Scientist: The surface this binder covers combines strands and loops, with basic side chains around a hydrophobic patch. It belongs to a Nocardia MmcQ/YjbR family DNA-binding protein, and the design is an 82-residue minibinder.

Target: MAVIEDVSPLGAELERSYQVYVRGRLKFRVKQIVYVAFSLDETVMGFAFPREERAALIASEPHKFQMPSASDMRFNWIESDLAALDPTEAGELVVDAWRMVVPKKLSRAYDLTYPHGSV

Starting binder: NSEGENEGLEPITLETMSPELREELRAYARLVVNADVNPGEGFLQQALADFFEERGYAADDEAFDELFVLYKAFLKEARAQQ

Backbone model:
Amino acid sequence: MAVIEDVSPLGAELERSYQVYVRGRLKFRVKQIVYVAFSLDETVMGFAFPREERAALIASEPHKFQMPSASDMRFNWIESDLAALDPTEAGELVVDAWRMVVPKKLSRAYDLTYPHGSV
Amino acid sequence: NSEGENEGLEPITLETMSPELREELRAYARLVVNADVNPGEGFLQQALADFFEERGYAADDEAFDELFVLYKAFLKEARAQQ
């Protein structure tokens, strides 16, 4: 069972990444691109994910993943209840989201630093 | 459910956007163009939505589409200045 503290250090530690609070919600950004955002009560993690692939992921693991709100359906975005994830899994989702918003050069350098995969 | 989705956000449209906010959006497009990655249309739409949310605004689908046309014009303008 993950909590926000299991992933929030990654939002500051991943290269070019920083944390910001926007109207009370914690978000992780690279430049102007938000790749992770939390609900106000910090129980739901939204994260960058290919829009074309999310229906299949939700169908395969509906206890972990859900469609975003109606206003977010147009974006490369999906949501998860943190309590449905283990901490390692939550961290991997954050790193995968970060990979979507940085150059391949940075994501490849990360993989070389952590050779057992993303997390 | 959705109290949090739109709580405290004012509606925004292309017609109601102030000249000052329009210039802020133009400057924002320059920042986005200068990022190391052009993340594609899905992330560009998300960046536009985030711009408005930070400033207390939300657009419905039709307003968003019109605002995104303007935003893409500003992105094109910013790319031409590089």
């Amino acid at each position: 069972m993950a909590v926000i503290e299991d992933v929030s250090p990654l939002g500051a530690e991943l290269e070019r990444s920083y944390q910001v609070y926007v109207r009370g919600r914690l978000k992780f950004r690279v430049k102007q691109i938000v790749y992770v955002a939390f609900s106000l009560d910090e129980t739901v993690m939204g994260f960058a994910f290919p829009r074309e692939e999310r229906a299949a992921l939700i169908a395969s693991e509906p206890h972990k993943f859900q469609m975003p709100s109606a206003s977010d359906m147009r974006f490369n975005w999906i949501e998860s209840d943190l309590a449905a994830l283990d901490p390692t899994e939550a961290g991997e989702l954050v790193v995968d989201a970060w990979r979507m918003v940085v150059p391949k050069k940075l994501s490849r350098a990360y993989d070389l630093t952590y050779p057992h995969g993303s997390v | 459910n959705s109290e949090g989705e739109n709580e405290g956000l004012e509606p925004i449209t292309l017609e109601t956007m102030s000249p000052e906010l329009r210039e802020e959006l133009r400057a924002y497009a320059r920042l986005v163009v200068n990022a190391d990655v052009n993340p594609g249309e899905g992330f560009l739409q998300q960046a536009l939505a985030d711009f408005f949310e930070e400033r207390g605004y939300a657009a419905d689908d039709e307003a968003f589409d019109e605002l995104f046309v303007l935003y893409k014009a500003f992105l094109k303008e910013a790319r031409a200045q590089q």

Colleague: The binder's third helix lies across that surface, supported by its other helices and loops. All structures and binding effects here are model predictions, so experiments might show something different.

Scientist: The first variant pairs Y28K in helix 2 with A47E in helix 3. Tyr28 rests against target Gln32, while Ala47 grazes Gln32 and Ile33. Is this variant predicted to bind less well than the starting design?

Colleague: Yes, it is predicted to bind less well. Lys28 hydrogen-bonds to target Gln32, and Glu47 presses against Gln32 and Ile33. Losing aromatic packing or placing a charge beside isoleucine could be responsible. The starting design remains the parent, on which the next variant is built.

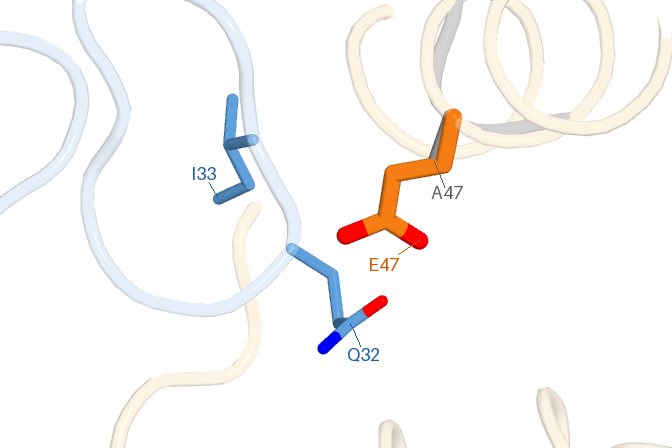
A47E beside target Gln32 and Ile33, with the old side chain gray, the new one orange and target residues blue. Dashes in these pictures mark polar contacts in a single prediction; the text follows the consensus of the predictions, so the two can differ.

Scientist: Next come Q45H in helix 3 and D65N in helix 4. Gln45 touches target Phe75, and Asp65 forms a salt bridge with target Arg74. How would you tag the prediction: better, worse or tie?

Colleague: Better, so this becomes the parent. His45 lies against target Arg74 and Phe75 and hydrogen-bonds to the Arg74 backbone, while Asn65 hydrogen-bonds to that arginine. The ring may fit this loop more closely, though neither replacement can take sole credit.

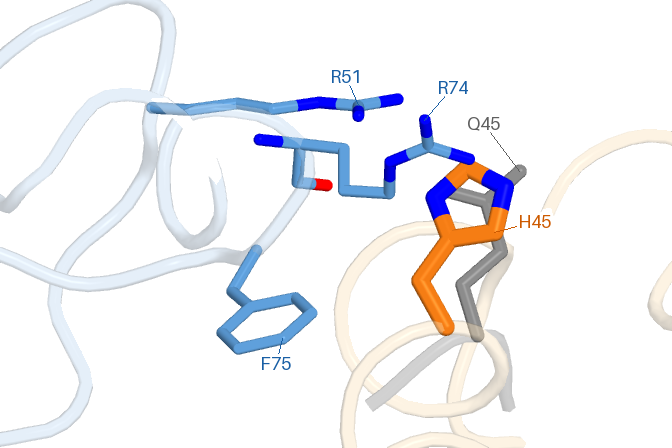
Q45H with target Arg51, Arg74 and Phe75.

Scientist: H45L puts leucine in place of that histidine against target Arg74 and Phe75. Is predicted binding weaker or stronger?

Colleague: Weaker. Leu45 keeps the contact with target Phe75 but loses both the packing and the hydrogen bond at Arg74. A flat, polar ring seems to suit this site better than a branched hydrocarbon.

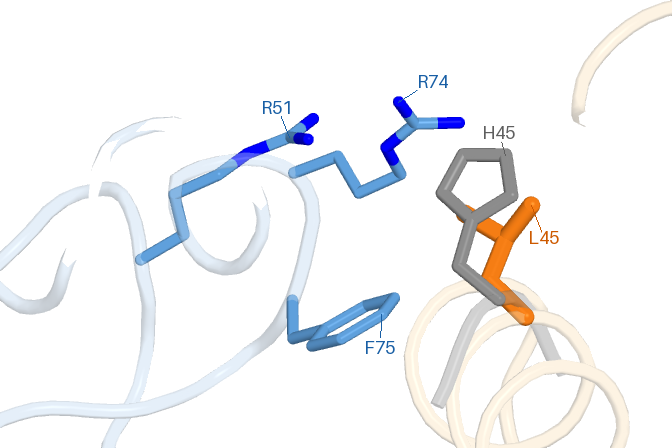
H45L with target Arg51, Arg74 and Phe75.

Scientist: Gly42 in helix 3 only brushes target Arg51, Arg74, Phe75 and Asn76. Is G42V predicted to be deleterious to binding?

Colleague: Yes, deleterious. Val42 does contact target Phe75 and Asn76, but its bulk may keep the helix from settling as it does with glycine.

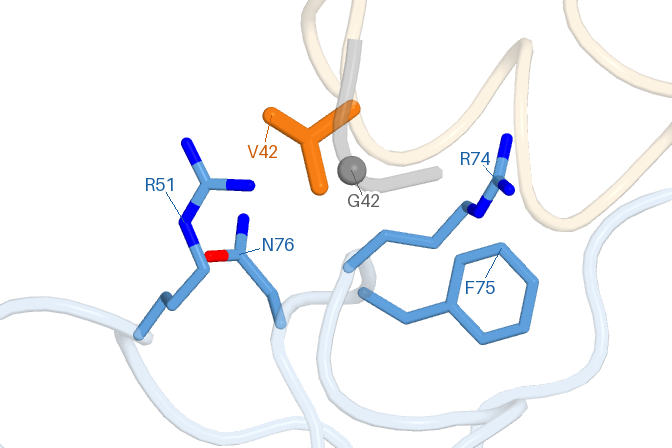
G42V among target Arg51, Arg74, Phe75 and Asn76.

Scientist: Ala49, also in helix 3, sits against target Phe75. Would one expect A49P to bind less well than the parent?

Colleague: Yes, it is expected to bind far less well. Pro49 still touches target Phe75, but proline lacks the backbone hydrogen-bond donor a helix uses, so it probably distorts the main binding helix.

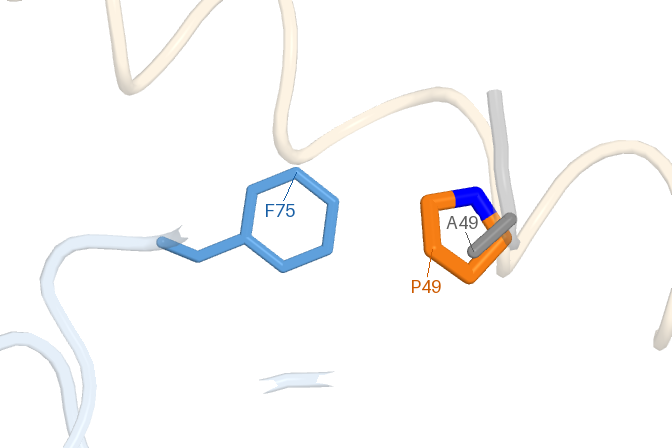
A49P beside target Phe75.

Scientist: Now take D50A with F64M. Asp50 in helix 3 forms salt bridges with target Lys27 and Arg29, and Phe64 in helix 4 leans on target Arg74. Is the prediction better, worse or a tie?

Colleague: Worse, by a wide margin. Ala50 has no lasting contact, while Met64 still meets target Arg74. Lost charge pairing is the likelier cause, although the replacements are not separated.

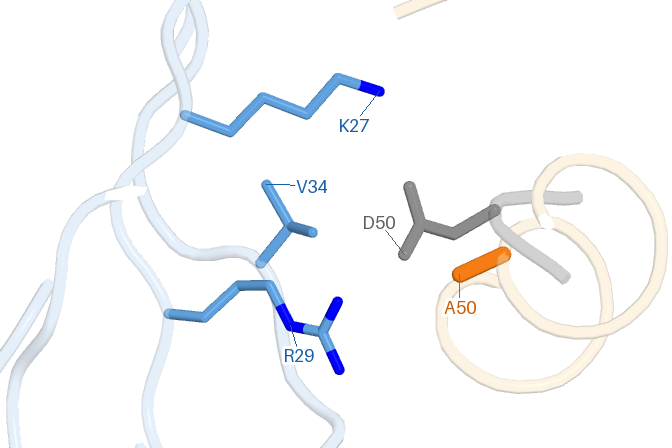
D50A with target Lys27, Arg29 and Val34.

Scientist: Leu31 in helix 2 touches target Gln32, and Asn65 hydrogen-bonds to target Arg74. With L31D and N65D, is modelled binding weaker or stronger?

Colleague: Much weaker. Asp65 regains its salt bridge, but Asp31 scarcely reaches target Gln32, and binder Asn34 and Asp36 lose their hold on target Lys31. Since Asp65 merely restores the starting residue, I suspect the short, charged side chain at 31.

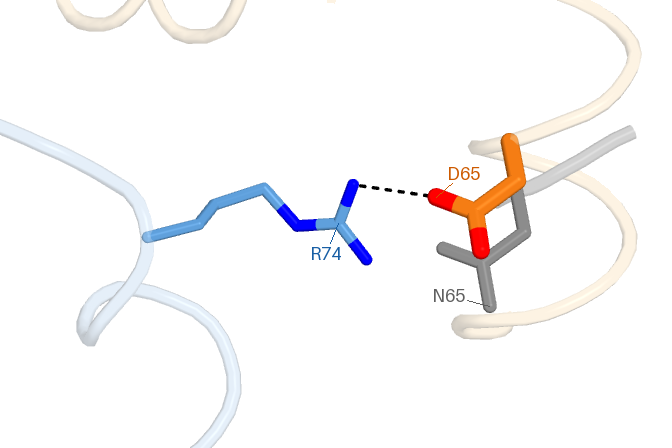
N65D beside target Arg74.

Scientist: In helix 3, Phe43 nestles among target Ile33, Ala48, Asn76, Met100 and Val101. Glu54 touches target Val22 and pairs with Arg29. Is F43Y with E54K deleterious in the predictions?

Colleague: Yes, severely. The variant cannot be placed reliably on the target, so its contacts are unknown. A hydroxyl may fit poorly in that largely hydrophobic pocket, and lysine may repel target Arg29; either could suffice.

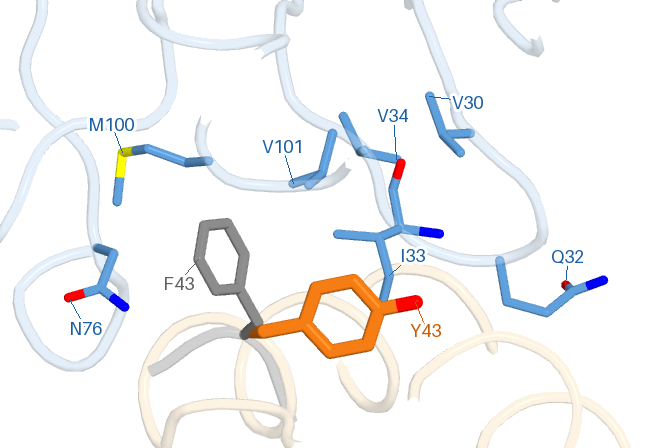
F43Y, laid onto the parent's pose, with target residues including Ile33, Asn76, Met100 and Val101.

Scientist: Asp61 in helix 4 forms a salt bridge with target Arg74. Is the D61F variant expected to bind less well than the parent?

Colleague: No, comparable binding is predicted, and the parent stays. Phe61 lies against target Arg74, so packing may compensate for the charge pair. Binder His45 also loses its hydrogen bond, suggesting that bond is dispensable here.

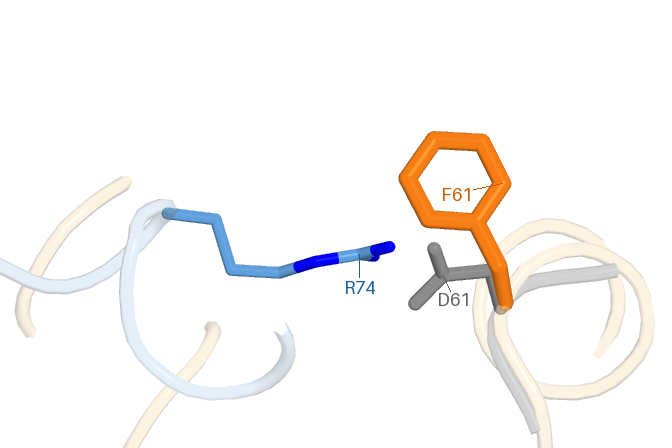
D61F beside target Arg74.

Scientist: Suppose L31D and H45L come together, replacing the leucine on target Gln32 and the histidine on target Arg74 and Phe75. Which tag fits the prediction: better, worse or tie?

Colleague: Worse, and greatly so. Leu45 touches both target residues without the hydrogen bond, and Asp31 hardly meets Gln32. The drop exceeds that for H45L alone, which points to an added cost from Asp31.

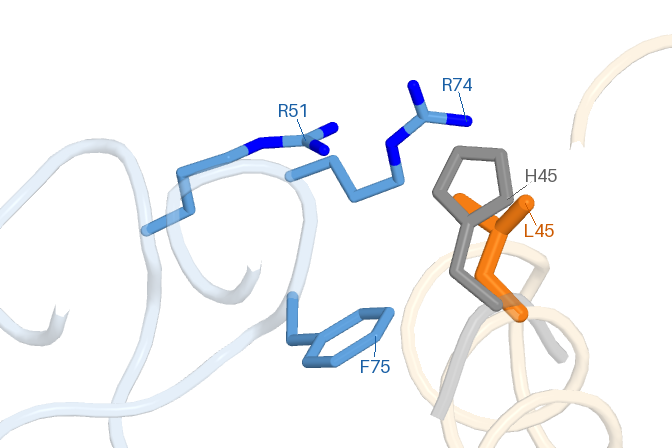
H45L near target Arg51, Arg74 and Phe75.

Scientist: Glu5 in helix 1 pairs with target Arg25 but sits near the like-charged Asp72, and Phe43 fills its pocket. Is binding predicted to be weaker or stronger with E5W and F43P?

Colleague: Far weaker, and no dependable bound arrangement emerges. Proline plausibly empties the pocket and disturbs helix 3, while tryptophan cannot form the salt bridge. Their shares are unclear.

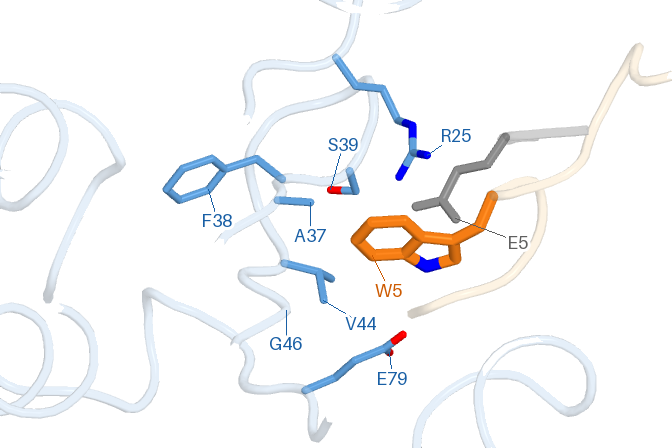
E5W with target residues including Arg25, Phe38 and Glu79.

Scientist: E5D and F43T change those same partners of target Arg25 and the pocket. Is this pair expected to be deleterious?

Colleague: Yes, strongly. Asp5 makes no persistent contact, and Thr43 retains only target Ile33. Both side chains may be too short to reach their former partners fully.

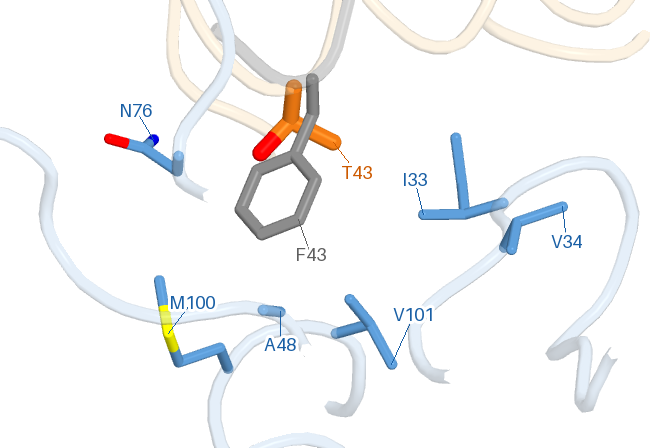
F43T among target Ile33, Val34, Ala48, Asn76, Met100 and Val101.

Scientist: G42Q returns to the glycine that skims target Arg51 and the loop from Arg74 to Asn76. Is this variant predicted to bind less well than the parent?

Colleague: Yes, much poorer binding is predicted. Gln42 meets target Asn76, while binder Leu31 loses target Gln32. With both valine and glutamine unfavorable, limited room seems a better explanation than polarity.

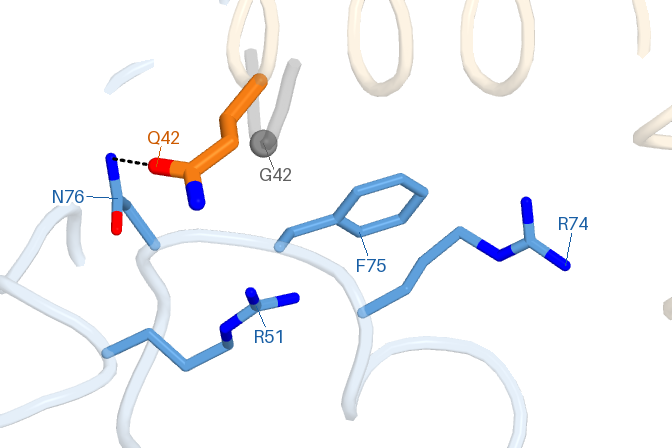
G42Q among target Arg51, Arg74, Phe75 and Asn76.

Scientist: Consider F43N with Q46H. Phe43 occupies the pocket, and Gln46, a helical turn along, touches target Phe75 and Trp77. Is the computed outcome better, worse or a tie?

Colleague: A tie, so the parent stays. Asn43 touches target Ile33 and hydrogen-bonds to Asn76, giving up the rest of the pocket. His46 reaches target Val34 as well as Phe75 and Trp77. A gain at one position may mask a loss at the other.

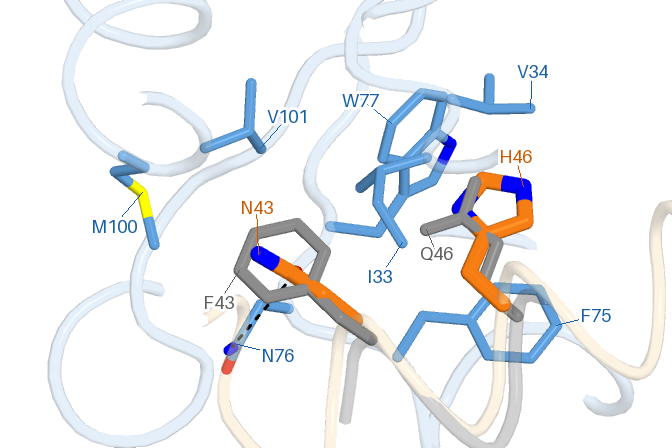
F43N and Q46H with target residues including Ile33, Val34, Phe75, Asn76 and Trp77.

Scientist: Then take Q46H alone, replacing the glutamine against target Phe75 and Trp77. Is predicted binding weaker or stronger?

Colleague: Stronger, and this becomes the parent. His46 again adds target Val34 to those aromatic partners, and binder Pro39 now meets target Ile33. The ring probably fills this patch better than glutamine. That also implies F43N cancels the benefit in the paired variant.

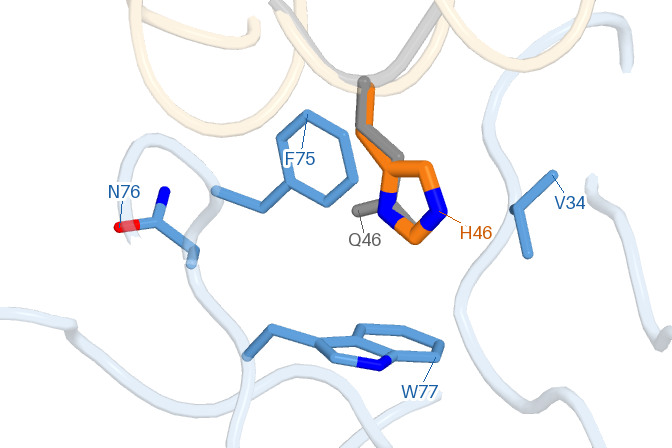
Q46H with target Val34, Phe75, Asn76 and Trp77.

Scientist: Glu3 in helix 1 rests on target Ser69. Is E3N predicted to be deleterious?

Colleague: No, it is neutral, and the parent is kept. Asn3 has no stable contact, while binder Val37 gains one with target Pro103. The contact from position 3 appears to contribute little.

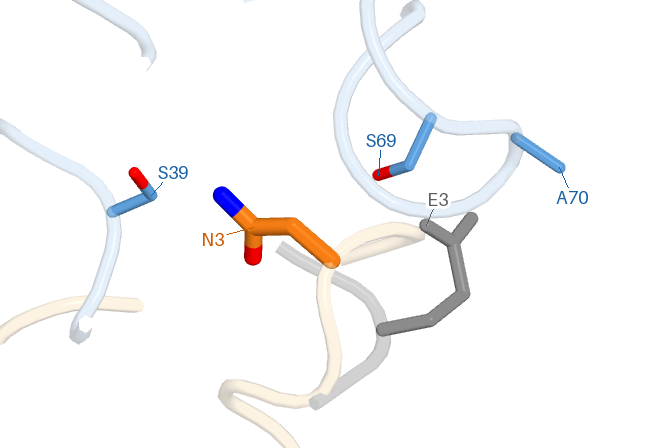
E3N near target Ser39, Ser69 and Ala70.

Scientist: Which design comes out best overall?

Colleague: The one carrying Q45H, Q46H and D65N. It is predicted to bind far better than the starting design, with a confidently modelled interface.

Final binder: NSEGENEGLEPITLETMSPELREELRAYARLVVNADVNPGEGFLHHALADFFEERGYAADDEAFNELFVLYKAFLKEARAQQ

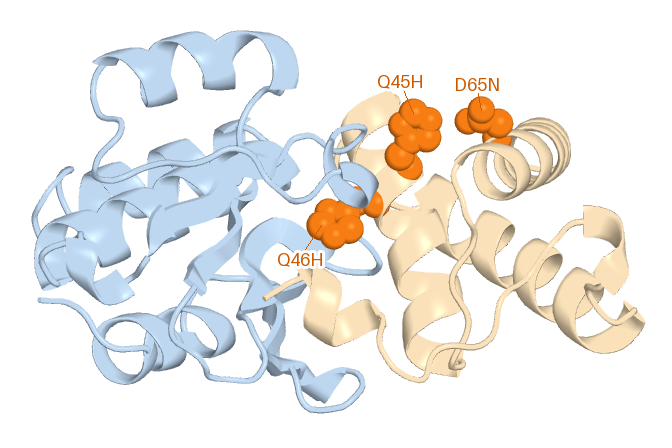
The final complex, with the target pale blue, the binder pale orange and side chains that differ from the start as orange spheres.

Scientist: What does this target want from a binder?

Colleague: The predictions favor an intact helix 3 carrying most of the interface. That means phenylalanine at 43 for the pocket around target Ile33, Met100 and Val101, histidine at 45 against target Arg74 and Phe75, and histidine at 46 against target Val34, Phe75 and Trp77. Acidic residues at 50, 53 and 54 complement target Arg25, Lys27 and Arg29, though their individual contributions are not isolated.

Outside that helix, they favor leucine at 31 against target Gln32. Target Arg74 accepts either aspartate or phenylalanine at binder position 61, and asparagine at 65 is carried forward without separate evidence of benefit. The predictions argue against bulk at 42, proline in helix 3, aspartate at 31 and small polar residues at 43. Added contact helps only where the surface appears to have room for it.